# Side-chain changes in a minibinder against a Streptomyces winged helix-turn-helix regulator

The site on this Streptomyces transcriptional regulator is a mostly helical surface where leucine, isoleucine, alanine and tyrosine lie beside charged side chains. A binder must cover the nonpolar groups without crowding them or burying an unpaired charge. All structures and binding outcomes here come from computation, and none from measurement.

Target sequence: MGDKWSLPVLSSIDPDGARFAELRRNVDGISGRMLTATLRNLEQDGLVTRVVRPTAPPQVDYRLTSNGRALLSAIDCLAVRYADHYEGSPAVEPAIEPGVESEPDPTGP

Starting binder sequence: SDIVDRFARLLETVDEDEVDELARAFAEEVAERLGIKSEALKRLITRILKDFFRDVVEERARRRRRRRR

Co-folded model of the target and the binder:
């Protein structure tokens, strides 16, 4: 399934929830159709839940479930850690260089 | 988002043949660090990372093809 939007959408849902229009604005490049499909898939996967608030008019919030929060937290933590190591020399010790001049990544040509 | 950009940079030079293995290894480390014991959640993490990593590498390949033209 082309779920390239799953991570960006998850990362845009505040722990207290988000409205559809907020998610559409905050997830760059996503269309309303793709956001709808992504949210349905995340609901089916148990990562997001839809909450209808009994206001006038009714409001729909999307919130992370416990599994959604765990997933996002773990991914975020490791992404930050690997990005910090990546910008330095992870083979020997973290880079503390002012600029990201040498990368342990292969340089592509 | 910062997470998306960080992964794009992390994966810039990763061999396309290694993408699935890297996503699985990353998912395993995620599960270990947080003590995740649910097999369903572990499989979900792996699927989400694989799909996201593949998209990043596919976009990289598209950029490189446009440059060669």
């Amino acid at each position: 399934m082309g779920d390239k939007w799953s991570l960006p959408v998850l990362s845009s849902i505040d722990p207290d929830g988000a409205r559809f229009a907020e998610l559409r604005r905050n997830v760059d490049g996503i269309s309303g159709r793709m956001l709808t499909a992504t949210l349905r898939n995340l609901e089916q996967d148990g990562l997001v839940t839809r909450v209808v608030r009994p206001t006038a008019p009714p409001q729909v919030d999307y919130r992370l479930t416990s599994n959604g929060r765990a997933l996002l937290s773990a991914i975020d933590c490791l992404a930050v850690r690997y990005a910090d190591h990546y910008e330095g020399s992870p083979a020997v010790e973290p880079a503390i260089e002012p600029g990201v001049e040498s990368e342990p990544d292969p340089t592509g040509p | 988002s910062d997470i998306v950009d960080r992964f794009a940079r992390l994966l810039e030079t990763v061999d396309e043949d290694e993408v699935d293995e890297l996503a699985r290894a990353f998912a395993e480390e995620v599960a270990e660090r947080l003590g995740i014991k649910s097999e369903a959640l572990k499989r979900l993490i792996t699927r989400i990372l694989k799909d996201f990593f593949r998209d990043v590498v596919e976009e990289r390949a598209r950029r490189r093809r446009r440059r060669r033209r």

The 69-residue binder meets the target with three helices. Helix 1 lies against target Leu7, Ile75 and Ala79, helix 2 follows the target from Ala70 to Tyr82, and helix 3 reaches its N-terminal region and Leu47. Each variant is built from and compared with the current lead, initially the starting design. Residues belong to the binder unless labelled as the target's.

## Helix 3 and the outer positions

Leu44Tyr appears detrimental to predicted binding. Leu44, in helix 3, rests against target Asp45 and Leu47, whereas the variant cannot be placed reliably on the target. The larger ring or its hydroxyl may fit poorly here, but there are no dependable new contacts to confirm this.

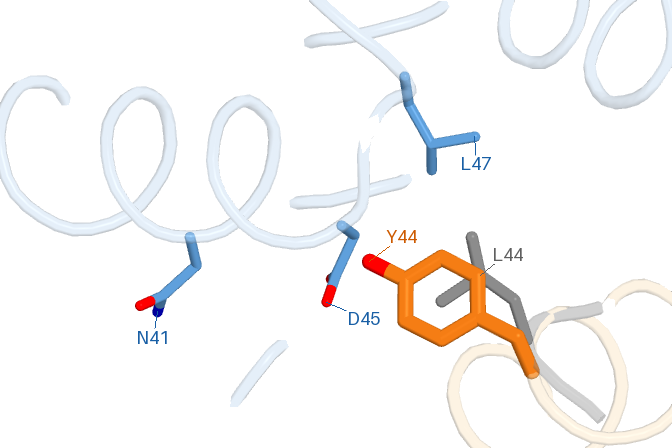
Leu44Tyr is overlaid on the earlier pose near target Asn41, Asp45 and Leu47, with the old side chain gray, the new one orange and target residues blue. Each close-up shows one of several predicted models, with close polar atoms joined by dashes; the text counts only contacts that most of the models share.

The Asp2Ser + Thr13Gly variant may well bind as tightly as the current lead, by prediction. Position 2, in helix 1, has no lasting target contact with either side chain. Thr13, in the following loop, only grazes target Tyr86, so glycine gives up little. Neither mutation is kept.

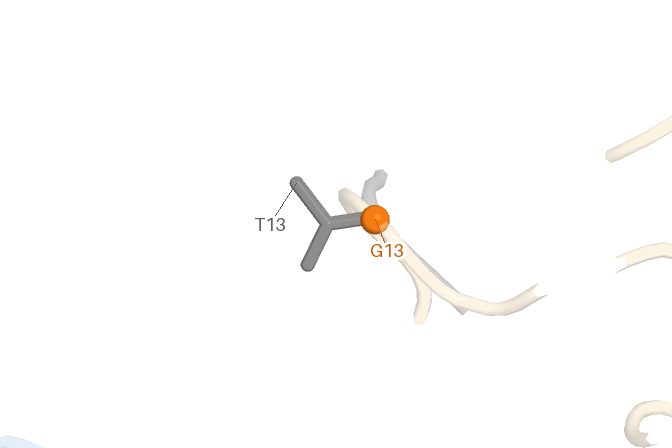
Thr13Gly is shown with no target residue close enough to be drawn.

Applied to this binder, Leu49Pro is predicted to be detrimental. Leu49, in helix 3, makes a hydrophobic contact with target Ile75, and the variant has no well-defined binding position. Proline lacks both leucine's reach and the amide hydrogen that a helix needs, so it probably disturbs contact and backbone together.

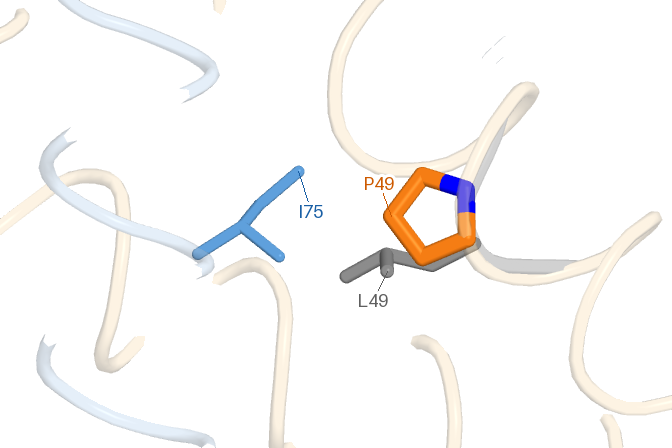
Leu49Pro is overlaid on the earlier pose beside target Ile75.

Predicted affinity after Arg33Lys + Leu41Ser is essentially unchanged. In helix 2, Arg33 touches target Leu78 but sits near the like charge of target Arg81, and lysine keeps neither interaction. In helix 3, Ser41 donates a hydrogen bond to the backbone of target Asp45, where leucine had no stable contact. The binder adopts a different pose without a net gain, and the current lead stays.

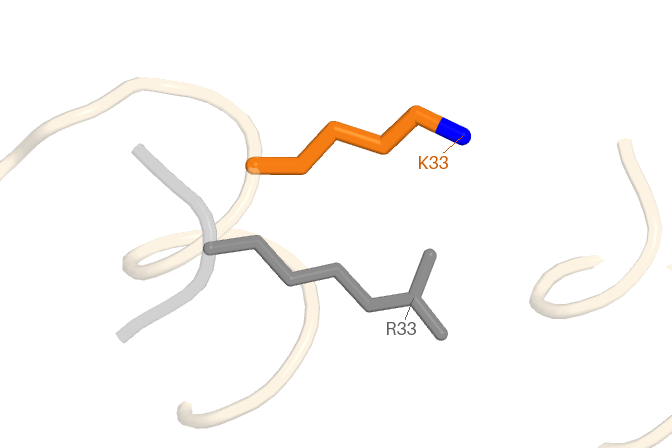
Arg33Lys is shown with no target residue near enough to appear.

Against the target, the Ile48Leu + Leu49Gln variant is predicted to perform worse than the current lead. These helix 3 residues originally touch target Ser6 and Ile75, respectively, and the variant's placement is uncertain. Putting a polar amide opposite target Ile75 is a plausible cause, consistent with the proline result, although Leu48 could also contribute.

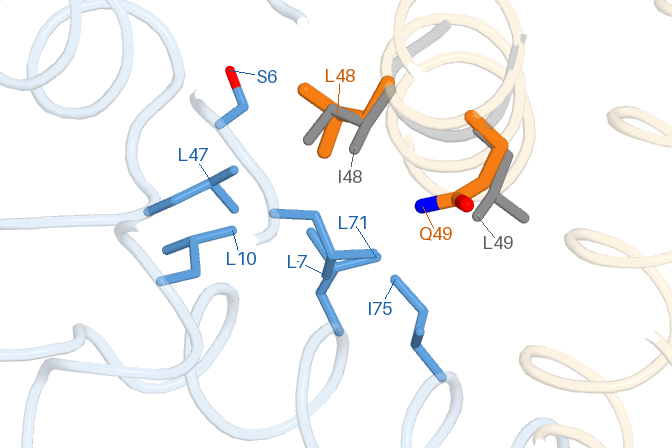
Ile48Leu + Leu49Gln is overlaid on the earlier pose among target Ser6, Leu7, Leu10, Leu47, Leu71 and Ile75.

## The nonpolar faces of helices 2 and 3

Glu29Gly + Ile48Met appears highly beneficial to predicted binding, and the variant becomes the current lead. Ile48 touches only target Ser6, while the longer, flexible methionine also reaches target Leu10 and Leu71. In helix 2, Gly29 keeps just a trace of the glutamate's contact with target Leu78, and Arg33 loses its hold on that residue. Binder Leu10 and Phe26 gain contact with target Ala79, and Ser1 forms a backbone hydrogen bond with target Ser11. Deeper packing by methionine could explain the gain, as could removing a carboxylate from beside a leucine, and the two effects are not separated.

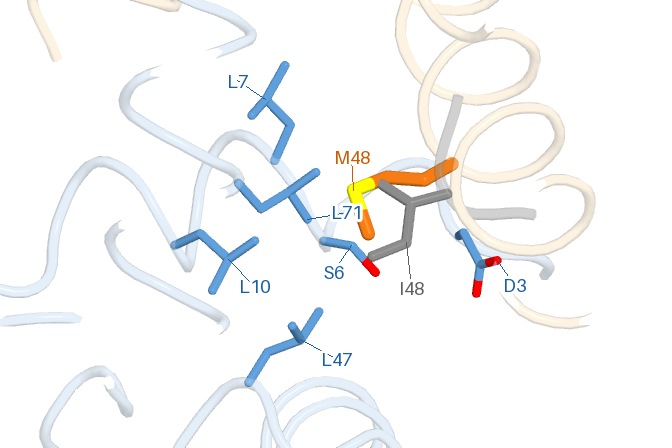
Ile48Met is shown with target Asp3, Ser6, Leu7, Leu10, Leu47 and Leu71.

Taken alone, Leu34Val may well weaken binding, according to the prediction. Leu34, in helix 2, spans target Ala70, Leu71 and Ala74, but valine reaches only the first. Met48 also loses target Leu71. Alanines leave a helix surface low, so covering them probably takes leucine's extra length. Leu34 stays.

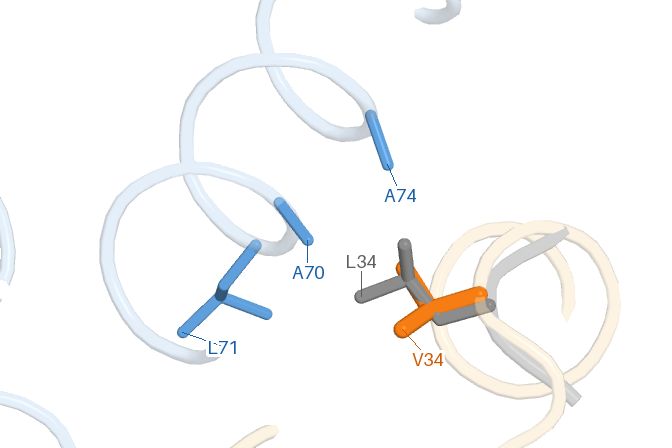
Leu34Val is shown against target Ala70, Leu71 and Ala74.

Leu22Phe is predicted to benefit binding and is carried forward. Leu22, in helix 2, has no persistent target contact, while phenylalanine reaches target Tyr82, presumably adding favorable aromatic packing. Elsewhere, Phe26 gains target Ile75, and Arg47 forms a salt bridge with target Asp3. The Ser1 hydrogen bond and the contacts of Ile3 with target Leu72 and Asp76 are lost, so the benefit accompanies a broader adjustment of the interface.

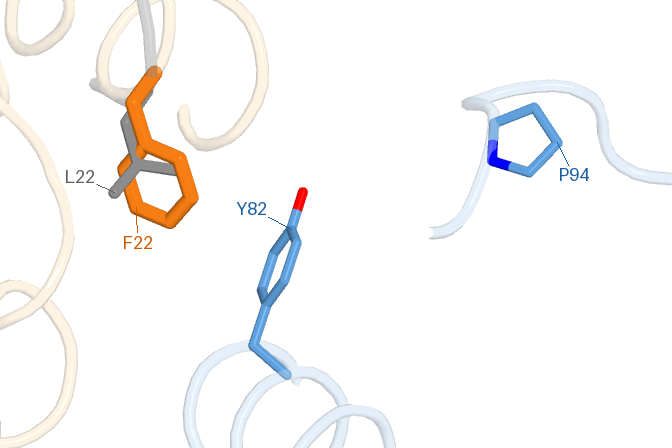
Leu22Phe is shown near target Tyr82 and Pro94.

Computed affinity after Leu34Val, now in the Phe22 background, is reduced. Valine again retains target Ala70 and loses target Leu71 and Ala74. With no accompanying loss at Met48 this time, the result supports a direct need for reach at position 34.

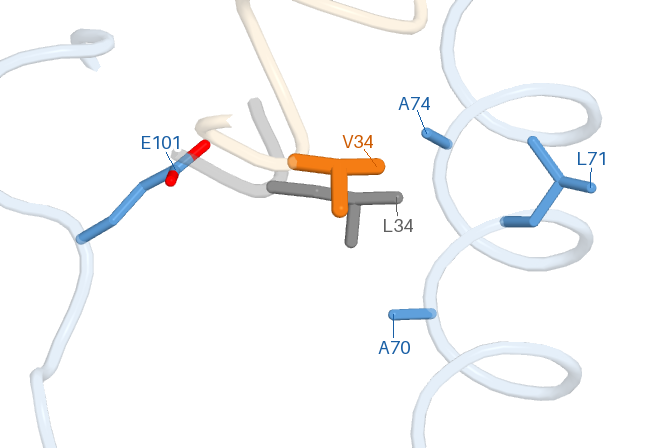
Leu34Val is shown with target Ala70, Leu71, Ala74 and Glu101.

The Met48Ile + Phe52Leu variant is predicted to perform far worse than the current lead. In helix 3, Met48 now contacts target Ser6, Leu7 and Leu71, and Phe52 covers target Leu7 and Pro8. With both shortened, no credible arrangement of the complex emerges. These residues, a helical turn apart, probably form one hydrophobic patch around target Leu7, though the loss cannot be assigned to either alone.

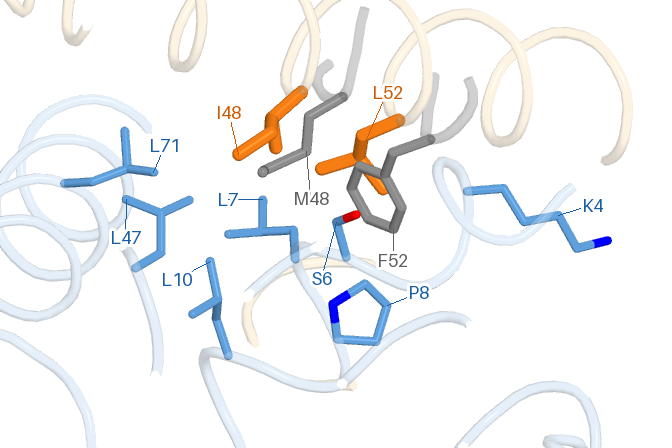
Met48Ile + Phe52Leu is shown with target Lys4, Ser6, Leu7, Pro8, Leu10, Leu47 and Leu71.

## The rim of the interface

Glu28Arg + Leu41Arg appears beneficial to predicted binding, and both mutations enter the current lead. Neither position 28 in helix 2 nor position 41 in helix 3 holds a steady target contact before or after, so contacts do not explain the gain. Longer-range attraction to acidic target groups is one possibility.

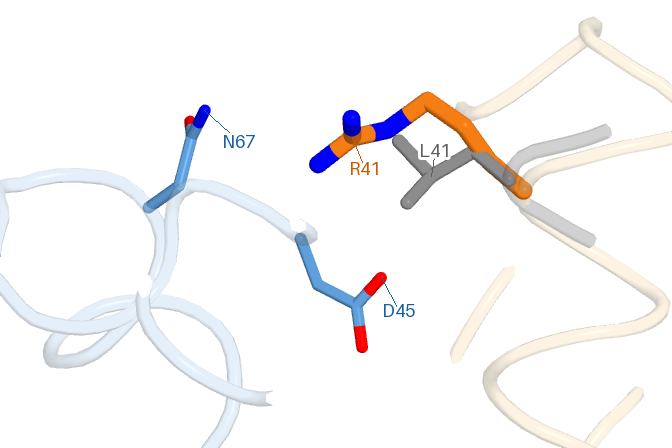
Leu41Arg is shown near target Asp45 and Asn67.

By prediction, the Ser1Ala + Arg28Glu variant may well bind less tightly than the current lead. The N-terminal residue trades a faint contact with target Asn26 for one with target Ser11, and position 28 still makes none. Arg33 moves close to the like charge of target Arg81. The result fits a preference for arginine over glutamate at position 28, but the simultaneous Ser1Ala prevents a firm assignment.

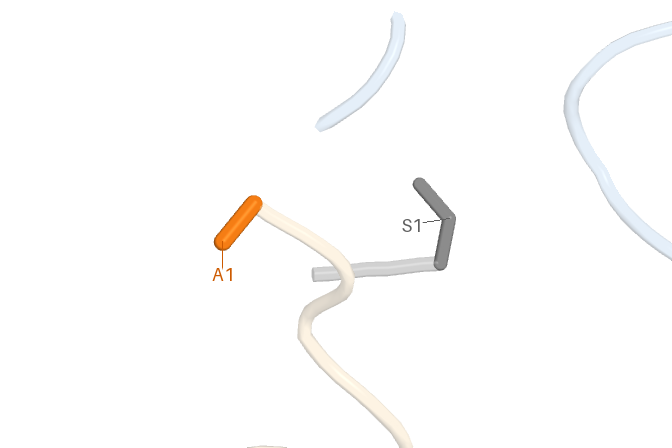
Ser1Ala is shown with no target residue within drawing range.

## Helix 1 and other positions across the binding face

Applied to the current lead, Leu10Ile + Thr13Gly is predicted to be neutral and is not adopted. Leu10, in helix 1, contacts target Ala79, Tyr82 and Ala83, and isoleucine retains all but the last. Gly13 gives up a marginal loop contact with target Gly88. The pose shifts and Arg6 gains target Ala79, which may offset these small losses.

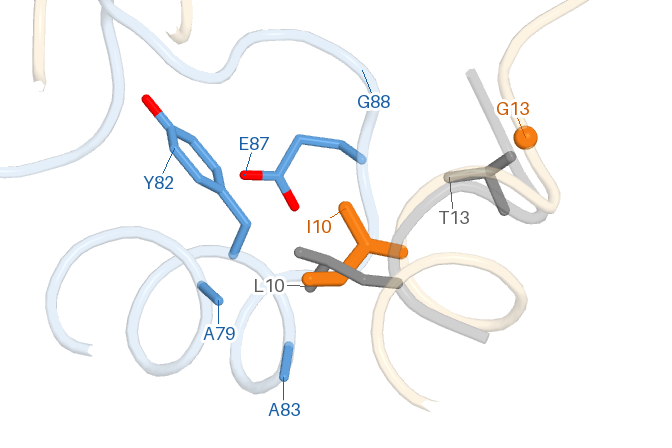
Leu10Ile + Thr13Gly is shown with target Ala79, Tyr82, Ala83, Glu87 and Gly88.

Expected affinity after Arg6Lys + Asp55Ala is about the same. Lysine preserves the helix 1 salt bridge to target Asp76, suggesting that either cation serves. In helix 3, Ala55 still touches target Lys4 but cannot form the aspartate's salt bridge to it. That ion pair may contribute little, as is common where water competes for the charges. The current lead is retained.

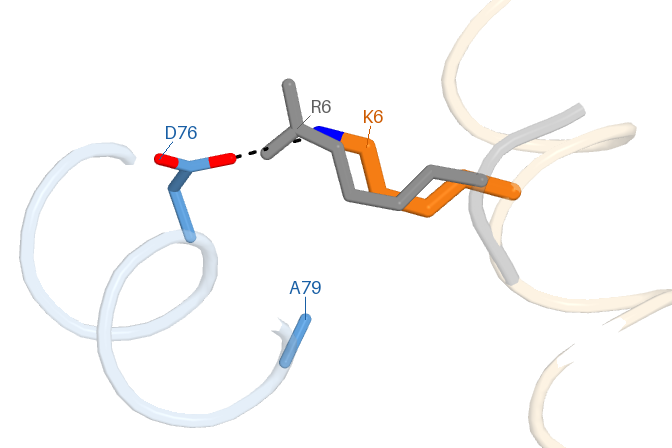
Arg6Lys is shown beside target Asp76 and Ala79.

The Ile3Val + Phe52Gly variant is predicted to perform much worse than the current lead. In helix 1, Val3 contacts target Asp76 in place of target Leu7 and Ser11. Gly52 loses target Pro8 and scarcely meets target Leu7. Binder Leu10 also loses target Ala83, and Arg33 approaches target Arg81. New contacts of Phe7 with target Leu7 and Arg6 with target Val80 do not compensate. Removing the ring at position 52, and substituting a poor helix former, is the likelier cause, though Val3 may share it.

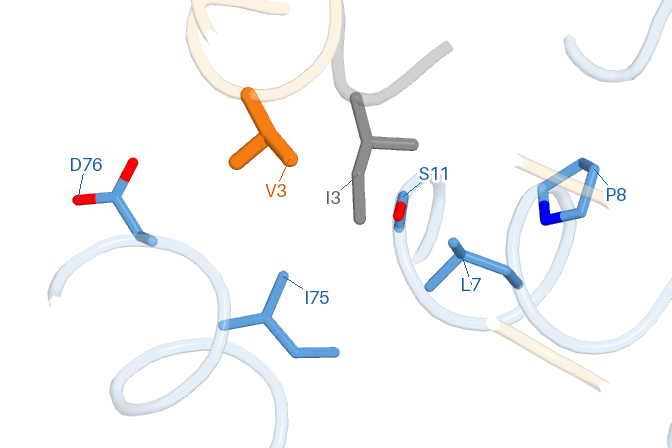
Ile3Val is shown with target Leu7, Pro8, Ser11, Ile75 and Asp76.

Leu10Ile + Glu16Leu appears inconsequential for predicted binding and is not kept. Ile10 again holds target Ala79 and Tyr82 while losing target Ala83, which suggests that this last contact is dispensable. Position 16, in helix 2, stays off the target with either side chain. Arg33 again nears target Arg81, here without an evident net cost.

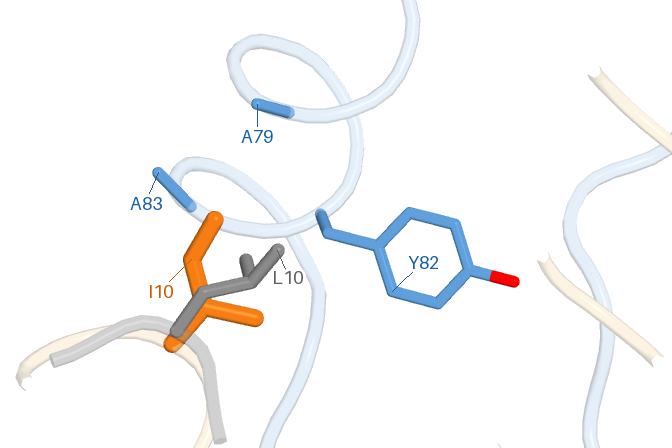
Leu10Ile is shown against target Ala79, Tyr82 and Ala83.

The Arg33Asp + Leu44Phe variant is modelled to bind about as tightly as the current lead and does not replace it. Asp33 loses the arginine's contacts with target Ala74 and Cys77, while Phe44 keeps target Asp45 and adds target Leu47. The changes may cancel, or both may be minor. Since a ring is tolerated here, the earlier Tyr44 result may reflect its hydroxyl, although the surrounding sequence also differs.

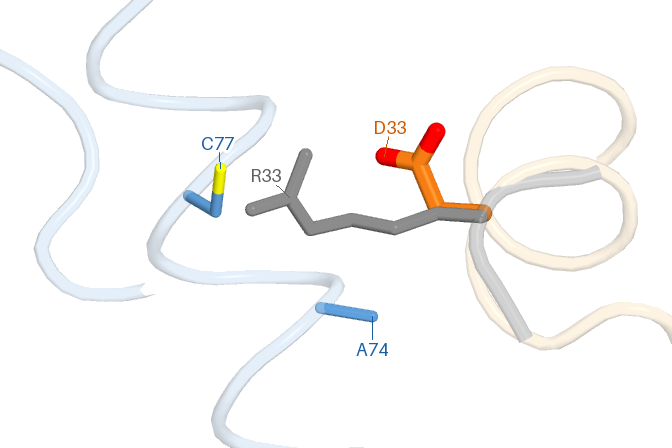
Arg33Asp is shown near target Ala74 and Cys77.

## The complete interface

The best design carries Leu22Phe + Glu28Arg + Glu29Gly + Leu41Arg + Ile48Met. It is predicted to bind far better than the starting design, with a confidently modelled interface.

Final binder sequence: SDIVDRFARLLETVDEDEVDEFARAFARGVAERLGIKSEARKRLITRMLKDFFRDVVEERARRRRRRRR

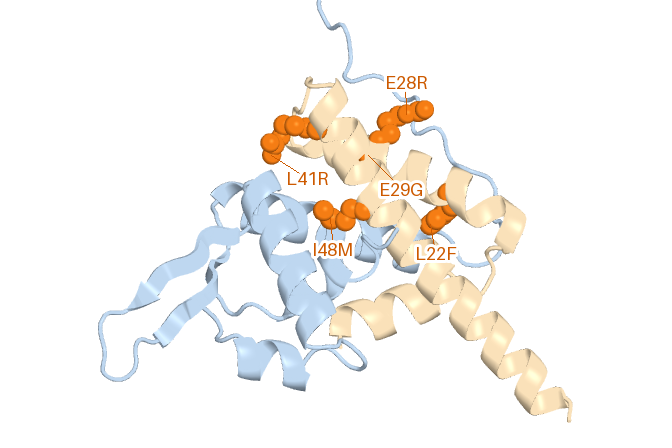
The final complex is shown with the target pale blue, the binder pale orange and the side chains that differ from the start as orange spheres.

The predictions favor nonpolar side chains long enough to cover the target's helices. Leucine at position 34 spans target Ala70, Leu71 and Ala74, and phenylalanine at 22 reaches target Tyr82. These two preferences rest on single mutations. Paired mutations support methionine at 48 and phenylalanine at 52, around target Leu7. Phe7 and Phe26 cover target Ile75 and Ala79 but are never varied, while position 10 accepts leucine or isoleucine.

The rim is more permissive. Arginine or lysine at position 6 pairs with target Asp76, and Arg47 pairs with target Asp3, whereas position 33 and the salt bridge at 55 tolerate change. Gly29, Arg28 and Arg41 belong to favored variants, although their individual contributions are unresolved. The predictions argue against shortening the side chains at 34, 48 and 52, against tyrosine at 44, and against proline, and probably polar residues, at 49.